Side-chain changes in a minibinder against a DUF4440 protein

The target is a DUF4440 domain-containing protein from Actinomycetes.

Target sequence: MTGASAPPVVEYSPPTEEDLAAIRQIVADTESAYNTNDAELMTKHFARNATVVNAMGVTLSGVDAIVEATRQGLAGFLRDEHVRYDLLDVLFVRPDVALAYKGARATDAEGNLLDAEHVMKVLYVVVKEDGRWWTVARHHTLVR

Starting binder sequence: SREEARRRFARLFPRMSPELQRLALEAISARGDGEADRLIQQFYYAAFFSDESILARALERSIREAS

A model of the two together, with the target as the first chain:
Amino acid sequence: MTGASAPPVVEYSPPTEEDLAAIRQIVADTESAYNTNDAELMTKHFARNATVVNAMGVTLSGVDAIVEATRQGLAGFLRDEHVRYDLLDVLFVRPDVALAYKGARATDAEGNLLDAEHVMKVLYVVVKEDGRWWTVARHHTLVR
Amino acid sequence: SREEARRRFARLFPRMSPELQRLALEAISARGDGEADRLIQQFYYAAFFSDESILARALERSIREAS
Repeated sequence: MTGASAPPVVEYSPPTEEDLAAIRQIVADTESAYNTNDAELMTKHFARNATVVNAMGVTLSGVDAIVEATRQGLAGFLRDEHVRYDLLDVLFVRPDVALAYKGARATDAEGNLLDAEHVMKVLYVVVKEDGRWWTVARHHTLVR
Repeated sequence: SREEARRRFARLFPRMSPELQRLALEAISARGDGEADRLIQQFYYAAFFSDESILARALERSIREAS
């Protein structure tokens, strides 16, 4: 009887500046941590049950496993590598749940871009708990 | 252990591009067994946070630095 309704726009009220700043800081901390090999800073915002899926489709589950992998990666292979991250968009699907979209490029040690375009796009799923935003999922897609 | 390093390599290798596969094998072959195991572990952890261009550059560096 009733026709199918059109797909909704899922978007909650304009976020507070504090909420946007916190989400921007999560991405900024990830960039700074990569560039200074700071595993504590890199993993500061993960929820205990968070997951990371890398561009090869391999999943790492739980904050302890994420911390271990981060410490080893930053101290080893990545010690001389640098990135620039750009927060491309943030979509609040609930007042306390957001999707953040990050683009990534490699740089040299002085911050000069080595890639003209983003070569990785990353989805963060972030959730606010007791006044603080936590990353519960991070998913990587190579841009070919 | 070598067993753990082998499992990690086997998990990642099929998912690499052909170019990255060649670099990884070259970097491993440039080393003795203990150093190769450490390299594989380092690569495994780095692969969770970096695109293939960064990994390739790091492997090229590792090939140049092989002792």

All structures and binding effects described here are predicted by computation, not measured in a laboratory.

The first candidate changes the binder's third helix with F43R, A47P and F48Y. In the parent sequence, Phe43 rests on the target's Phe77, Ala47 hydrogen-bonds through its backbone to target Asn54, and Phe48 lies against target Asn54, Val58 and Leu60. Given these changes, the model expects diminished binding. No reliable complex emerges, so the cause is uncertain, although proline may distort the end of the helix.

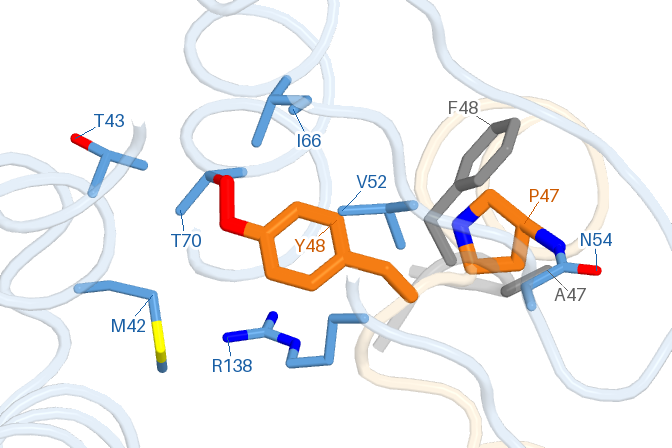
F48Y and A47P, with old side chains in gray, new ones in orange, and target residues including Val52, Asn54 and Arg138 in blue. Here and below, any dashes link polar atoms that lie close in one sampled model; the description keeps to bonds found in a majority of the models.

The next candidate combines L12F, A46E and F48A. Binder Leu12 touches target Met56 and Val58, Ala46 meets target Phe77 and Leu78, and Phe48 covers the patch around target Leu60. This variant is predicted to bind more weakly than the parent sequence. Its placement is unresolved, but a charge against nonpolar residues and the removal of a packing ring are both plausible costs.

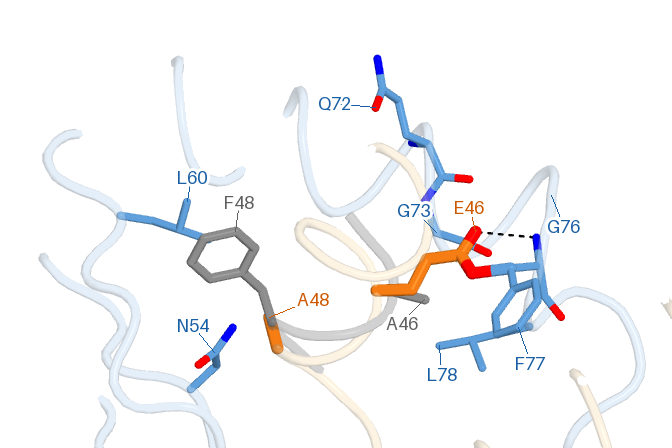
A46E and F48A with target Asn54, Leu60, Phe77 and Leu78.

F49N, E52I and A58I alter the binder's fourth helix and the loop before it. Phe49 contacts target Ala69, Thr70 and Leu78, Glu52 touches target Leu142, and Ala58 sits on target Phe77. In this model, the changes appear to leave the binder worse at binding. No dependable contacts can be read, though asparagine may be too polar to replace Phe49.

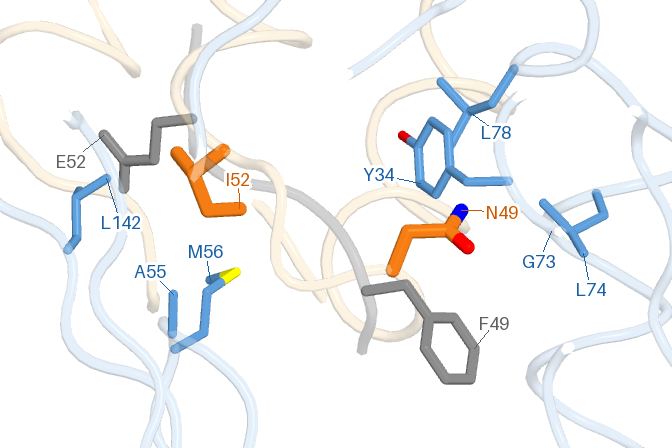
F49N and E52I with target Tyr34, Leu74, Leu78 and Leu142.

Another candidate carries A47V, S50E and E65N. Binder Ala47 adjoins target Asn54 and Met56, Ser50 hydrogen-bonds to target Tyr34, and Glu65 has no consistent partner. Our model estimates that the changes diminish binding. It settles on no clear arrangement; branched valine or the longer glutamate may crowd sites that held small residues.

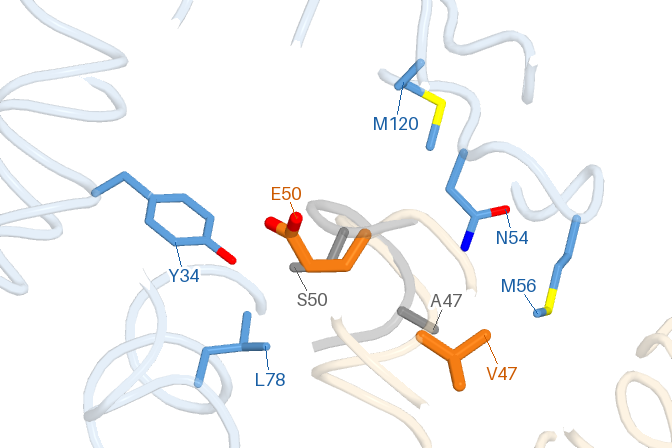
S50E and A47V with target Tyr34, Asn54 and Met56.

R15P, Q42Y and E65D follow. Arg15, in the binder's first helix, lies along target Met56 and hydrogen-bonds to its backbone, while Gln42 touches target Phe77 and Glu65 makes no lasting contact. With these changes, the expected binding is reduced. The bound geometry is uncertain, but proline cannot reproduce arginine's side-chain hydrogen bond and may disturb the helix. The starting binder remains the parent sequence.

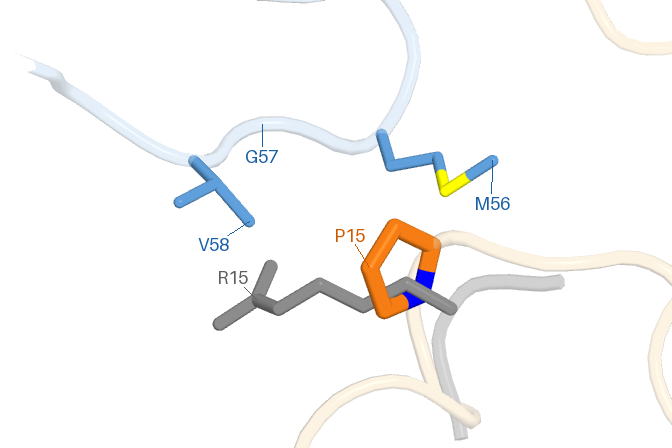
R15P, laid onto the parent's pose, with target Met56, Gly57 and Val58.

The next changes are Q42K, A47S and S53R. Binder Gln42 leans on target Phe77, Ala47 meets target Asn54 and Met56, and Ser53 has no steady partner. This candidate is predicted to be a far stronger binder, and it becomes the parent sequence.

Lys42 keeps the contact with target Phe77, Ser47 hydrogen-bonds to target Asn54, and Arg53 forms a salt bridge with target Asp115. The binder's loop also adjusts: Phe49 reaches target Met42, and its backbone replaces Ser50 as the partner of target Tyr34. Binder Ile54 loses target Ala106, and binder Leu59 leaves target Phe77. The new charge pair and a compact hydroxyl beside an amide probably help, but their contributions cannot be separated.

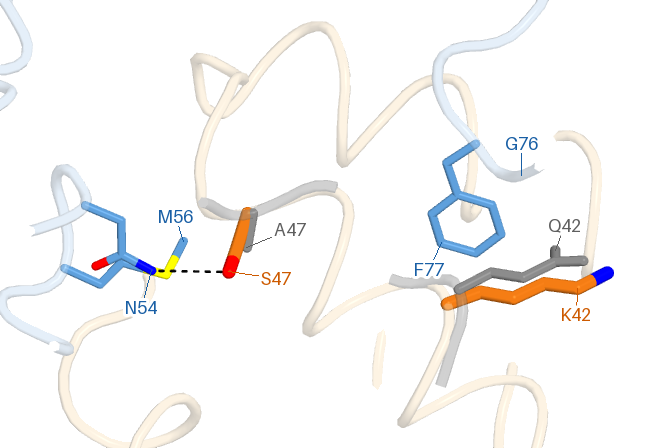
A47S and Q42K with target Asn54, Met56 and Phe77.

R11E, Y45N and F49L are tried on this new parent. Binder Arg11 only grazes target Val58, Tyr45 lies across target Glu68, Ala69 and Gln72, and Phe49 sits among target Met42, Ala69, Thr70 and Leu78. In this model, the binder appears better at binding, and all three changes are carried forward.

Glu11 now rests on target Val58, and Asn45 retains target Ala69 and Gln72. Leu49 keeps the backbone bond to target Tyr34 and exchanges target Ala69 for Leu74. Binder Tyr44 also gains target Leu60, and the Phe48 backbone bonds to target Arg138. The smaller side chains at 45 and 49 may let this segment seat more closely.

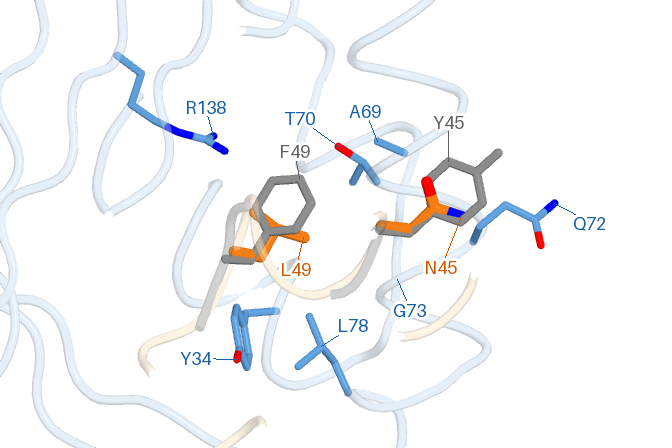
F49L and Y45N with target Tyr34, Ala69, Thr70, Gln72 and Leu78.

A further candidate introduces F43L, S50N and R61G. Binder Phe43 spans target Met56 and Phe77, and Ser50 brushes target Tyr34, Leu78 and Met120. Binder Arg61 bonds to the backbone of target Phe77 and pairs with target Glu81. Our model estimates that binding falls sharply. No trustworthy complex remains, and the loss of both the bridging ring and arginine's polar contacts could be responsible.

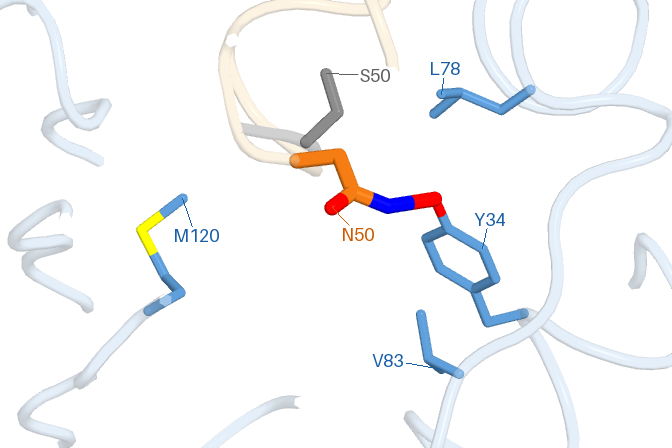
S50N with target Tyr34, Leu78, Val83 and Met120.

S47Q, F48Q and I54R come next. Binder Ser47 bonds to target Asn54, Phe48 covers target Asn54, Val58 and Leu60, and Ile54 touches target Glu81. Given these changes, the model expects greatly diminished binding. It cannot place the binder with confidence. Glutamine may be too long for position 47 and too polar to stand in for the ring at 48.

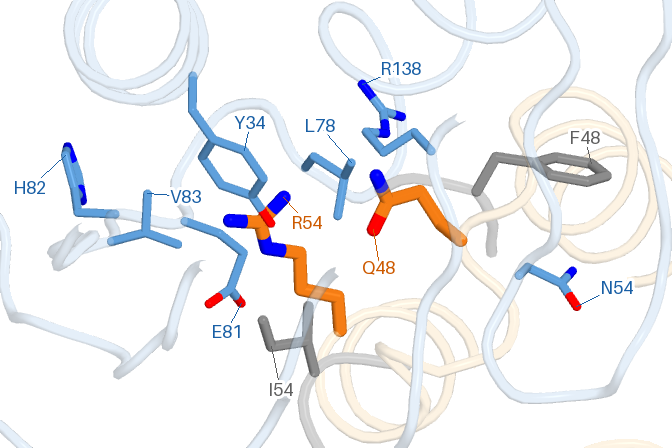
F48Q and I54R, laid onto the parent's pose, with target Asn54, Glu81 and Arg138.

E52R, R53Q and A58G all fall in the binder's fourth helix. Glu52 and Arg53 form salt bridges with target Arg144 and Asp115, respectively, and Ala58 touches target Phe77. As a variant of the parent sequence, this is a much weaker predicted binder. Its contacts are undefined, but reversing one charge and removing another would be expected to break those bridges, and glycine may loosen the helix.

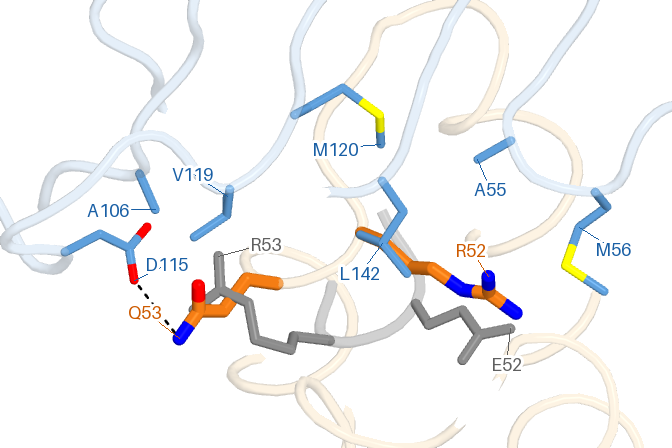
R53Q and E52R with target Asp115, Val119 and Leu142.

The following candidate has Y44M, S47Y and D51M. Binder Tyr44 rests on target Leu60, Ser47 bonds to target Asn54, and Asp51 skims target Val119, Met120 and Leu142. In this model, the changes appear to leave the binder far worse at binding. No convincing pose is found. Tyrosine may not fit where serine sat, though the other changes could contribute.

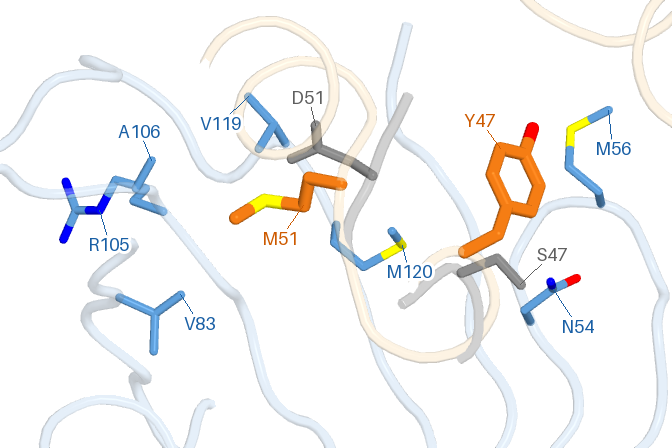
D51M and S47Y with target Asn54, Met56, Val119 and Met120.

N45Y and S47A restore starting residues, and L49I accompanies them. Binder Asn45 touches target Ala69 and Gln72, Ser47 bonds to target Asn54, and Leu49 nestles among target Met42, Thr70, Leu74 and Leu78. Our model estimates a large drop in binding.

Much of the interface nevertheless survives. Tyr45 keeps the same partners, and Ala47 bonds to target Asn54 through its backbone. Ile49 adds packing against target Tyr34 and Gly73, but the hydrogen bond to Tyr34 passes back to binder Ser50, and binder Tyr44 leaves target Leu60. This partial return to the starting arrangement suggests a less favorable seating, although the contacts do not explain so large an effect.

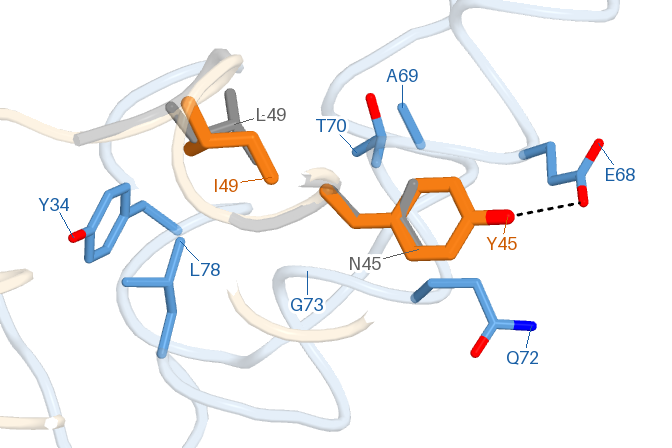
L49I and N45Y with target Tyr34, Ala69, Gln72 and Leu78.

R15V, L39M and R61A make up another candidate. Binder Arg15 bonds to the backbone of target Met56, Leu39 touches target Phe77, and Arg61 engages target Phe77 and Glu81. With these changes, the model expects weaker binding. Val15 and Met39 preserve the packing, but the hydrogen bond at 15 disappears, Ala61 has no steady partner, and binder Phe43 loses target Met56. The missing polar contacts are a likely cost.

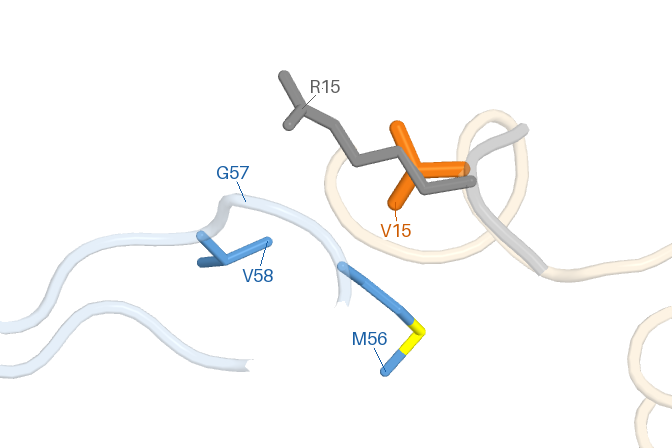
R15V with target Met56, Gly57 and Val58.

A46V and A58Y replace binder alanines that both touch target Phe77, with Ala46 also meeting target Leu78. This candidate is predicted to be a far weaker binder than the parent sequence. No reliable structure shows why, but a branched side chain at 46 or a rigid ring at 58 may crowd the target's loop.

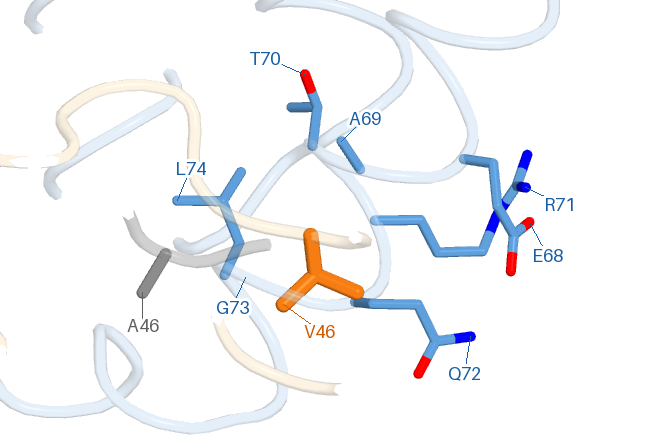
A46V, laid onto the parent's pose, with target Ala69, Gln72, Gly73 and Leu74.

G32P and A58Q are tried together. Gly32 lies in a binder loop with no steady target contact, and Ala58 rests against target Phe77. In this model, the pair appears to improve binding, and the candidate becomes the parent sequence. Gln58 still lies against target Phe77 and adds a hydrogen bond to its backbone, so a longer, flexible side chain can evidently fit here. Pro32 has no consistent target partner but may stiffen its loop, and neither change can take sole credit.

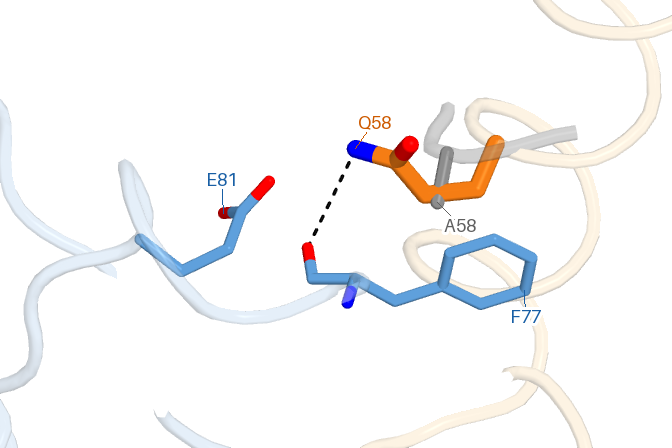
A58Q with target Phe77 and Glu81.

K42N, S47F and F48Y alter the binder's third helix. Lys42 lies on target Phe77, Ser47 bonds to target Asn54, and Phe48 covers target Asn54, Val58 and Leu60. Our model estimates that these changes greatly diminish binding, and the parent sequence is retained. The complex is unresolved, but the result agrees with the other candidates that enlarge residue 47 beyond serine or replace Phe48.

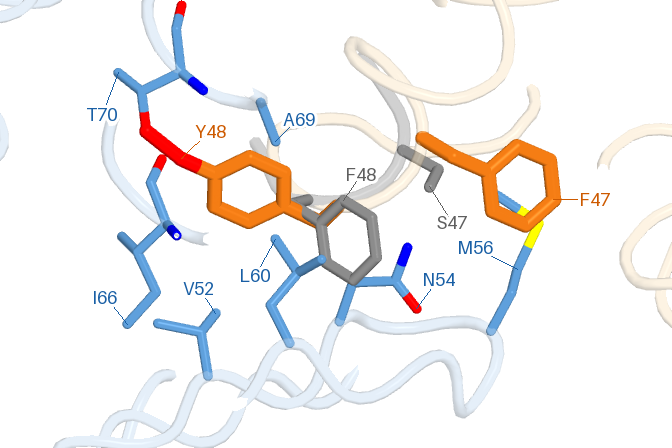
F48Y and S47F with target Val52, Asn54, Met56 and Leu60.

The best design carries R11E, G32P, Q42K, Y45N, A47S, F49L, S53R and A58Q, and is predicted to bind far better than the starting binder.

Final binder sequence: SREEARRRFAELFPRMSPELQRLALEAISARPDGEADRLIQKFYNASFLSDERILARQLERSIREAS

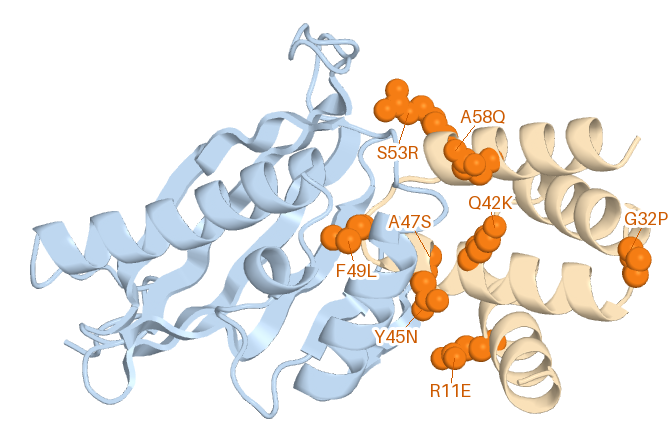
The whole final complex, with the target in pale blue, the binder in pale orange, and side chains that differ from the start as orange spheres.

The predictions favor an interface centered on the end of the binder's third helix and the following loop. They point to a small residue at 46 against target Phe77 and Leu78, serine at 47 for target Asn54, phenylalanine at 48 over target Val58 and Leu60, and leucine at 49 among target Met42, Leu74 and Leu78. The backbone at 48 and 49 bonds to target Arg138 and Tyr34.

Around this center, binder Leu39, Lys42, Phe43 and Gln58 gather on target Phe77, with glutamine also reaching its backbone. Arginine suits binder position 15, which bonds to the backbone of target Met56 and Gly57, and positions 53 and 57, which pair with target Asp115 and Glu81. The case for binder Arg61 is less clear, since in the final complex it lies near the like charge of target Arg79.

The predictions disfavor proline at 15 or 47, bulky or branched residues at 47, enlargement of Ala46, replacement of Phe43 or Phe48, and removal of charges that pair with the target. Because every candidate combines changes, each of these preferences is an inference from groups of substitutions.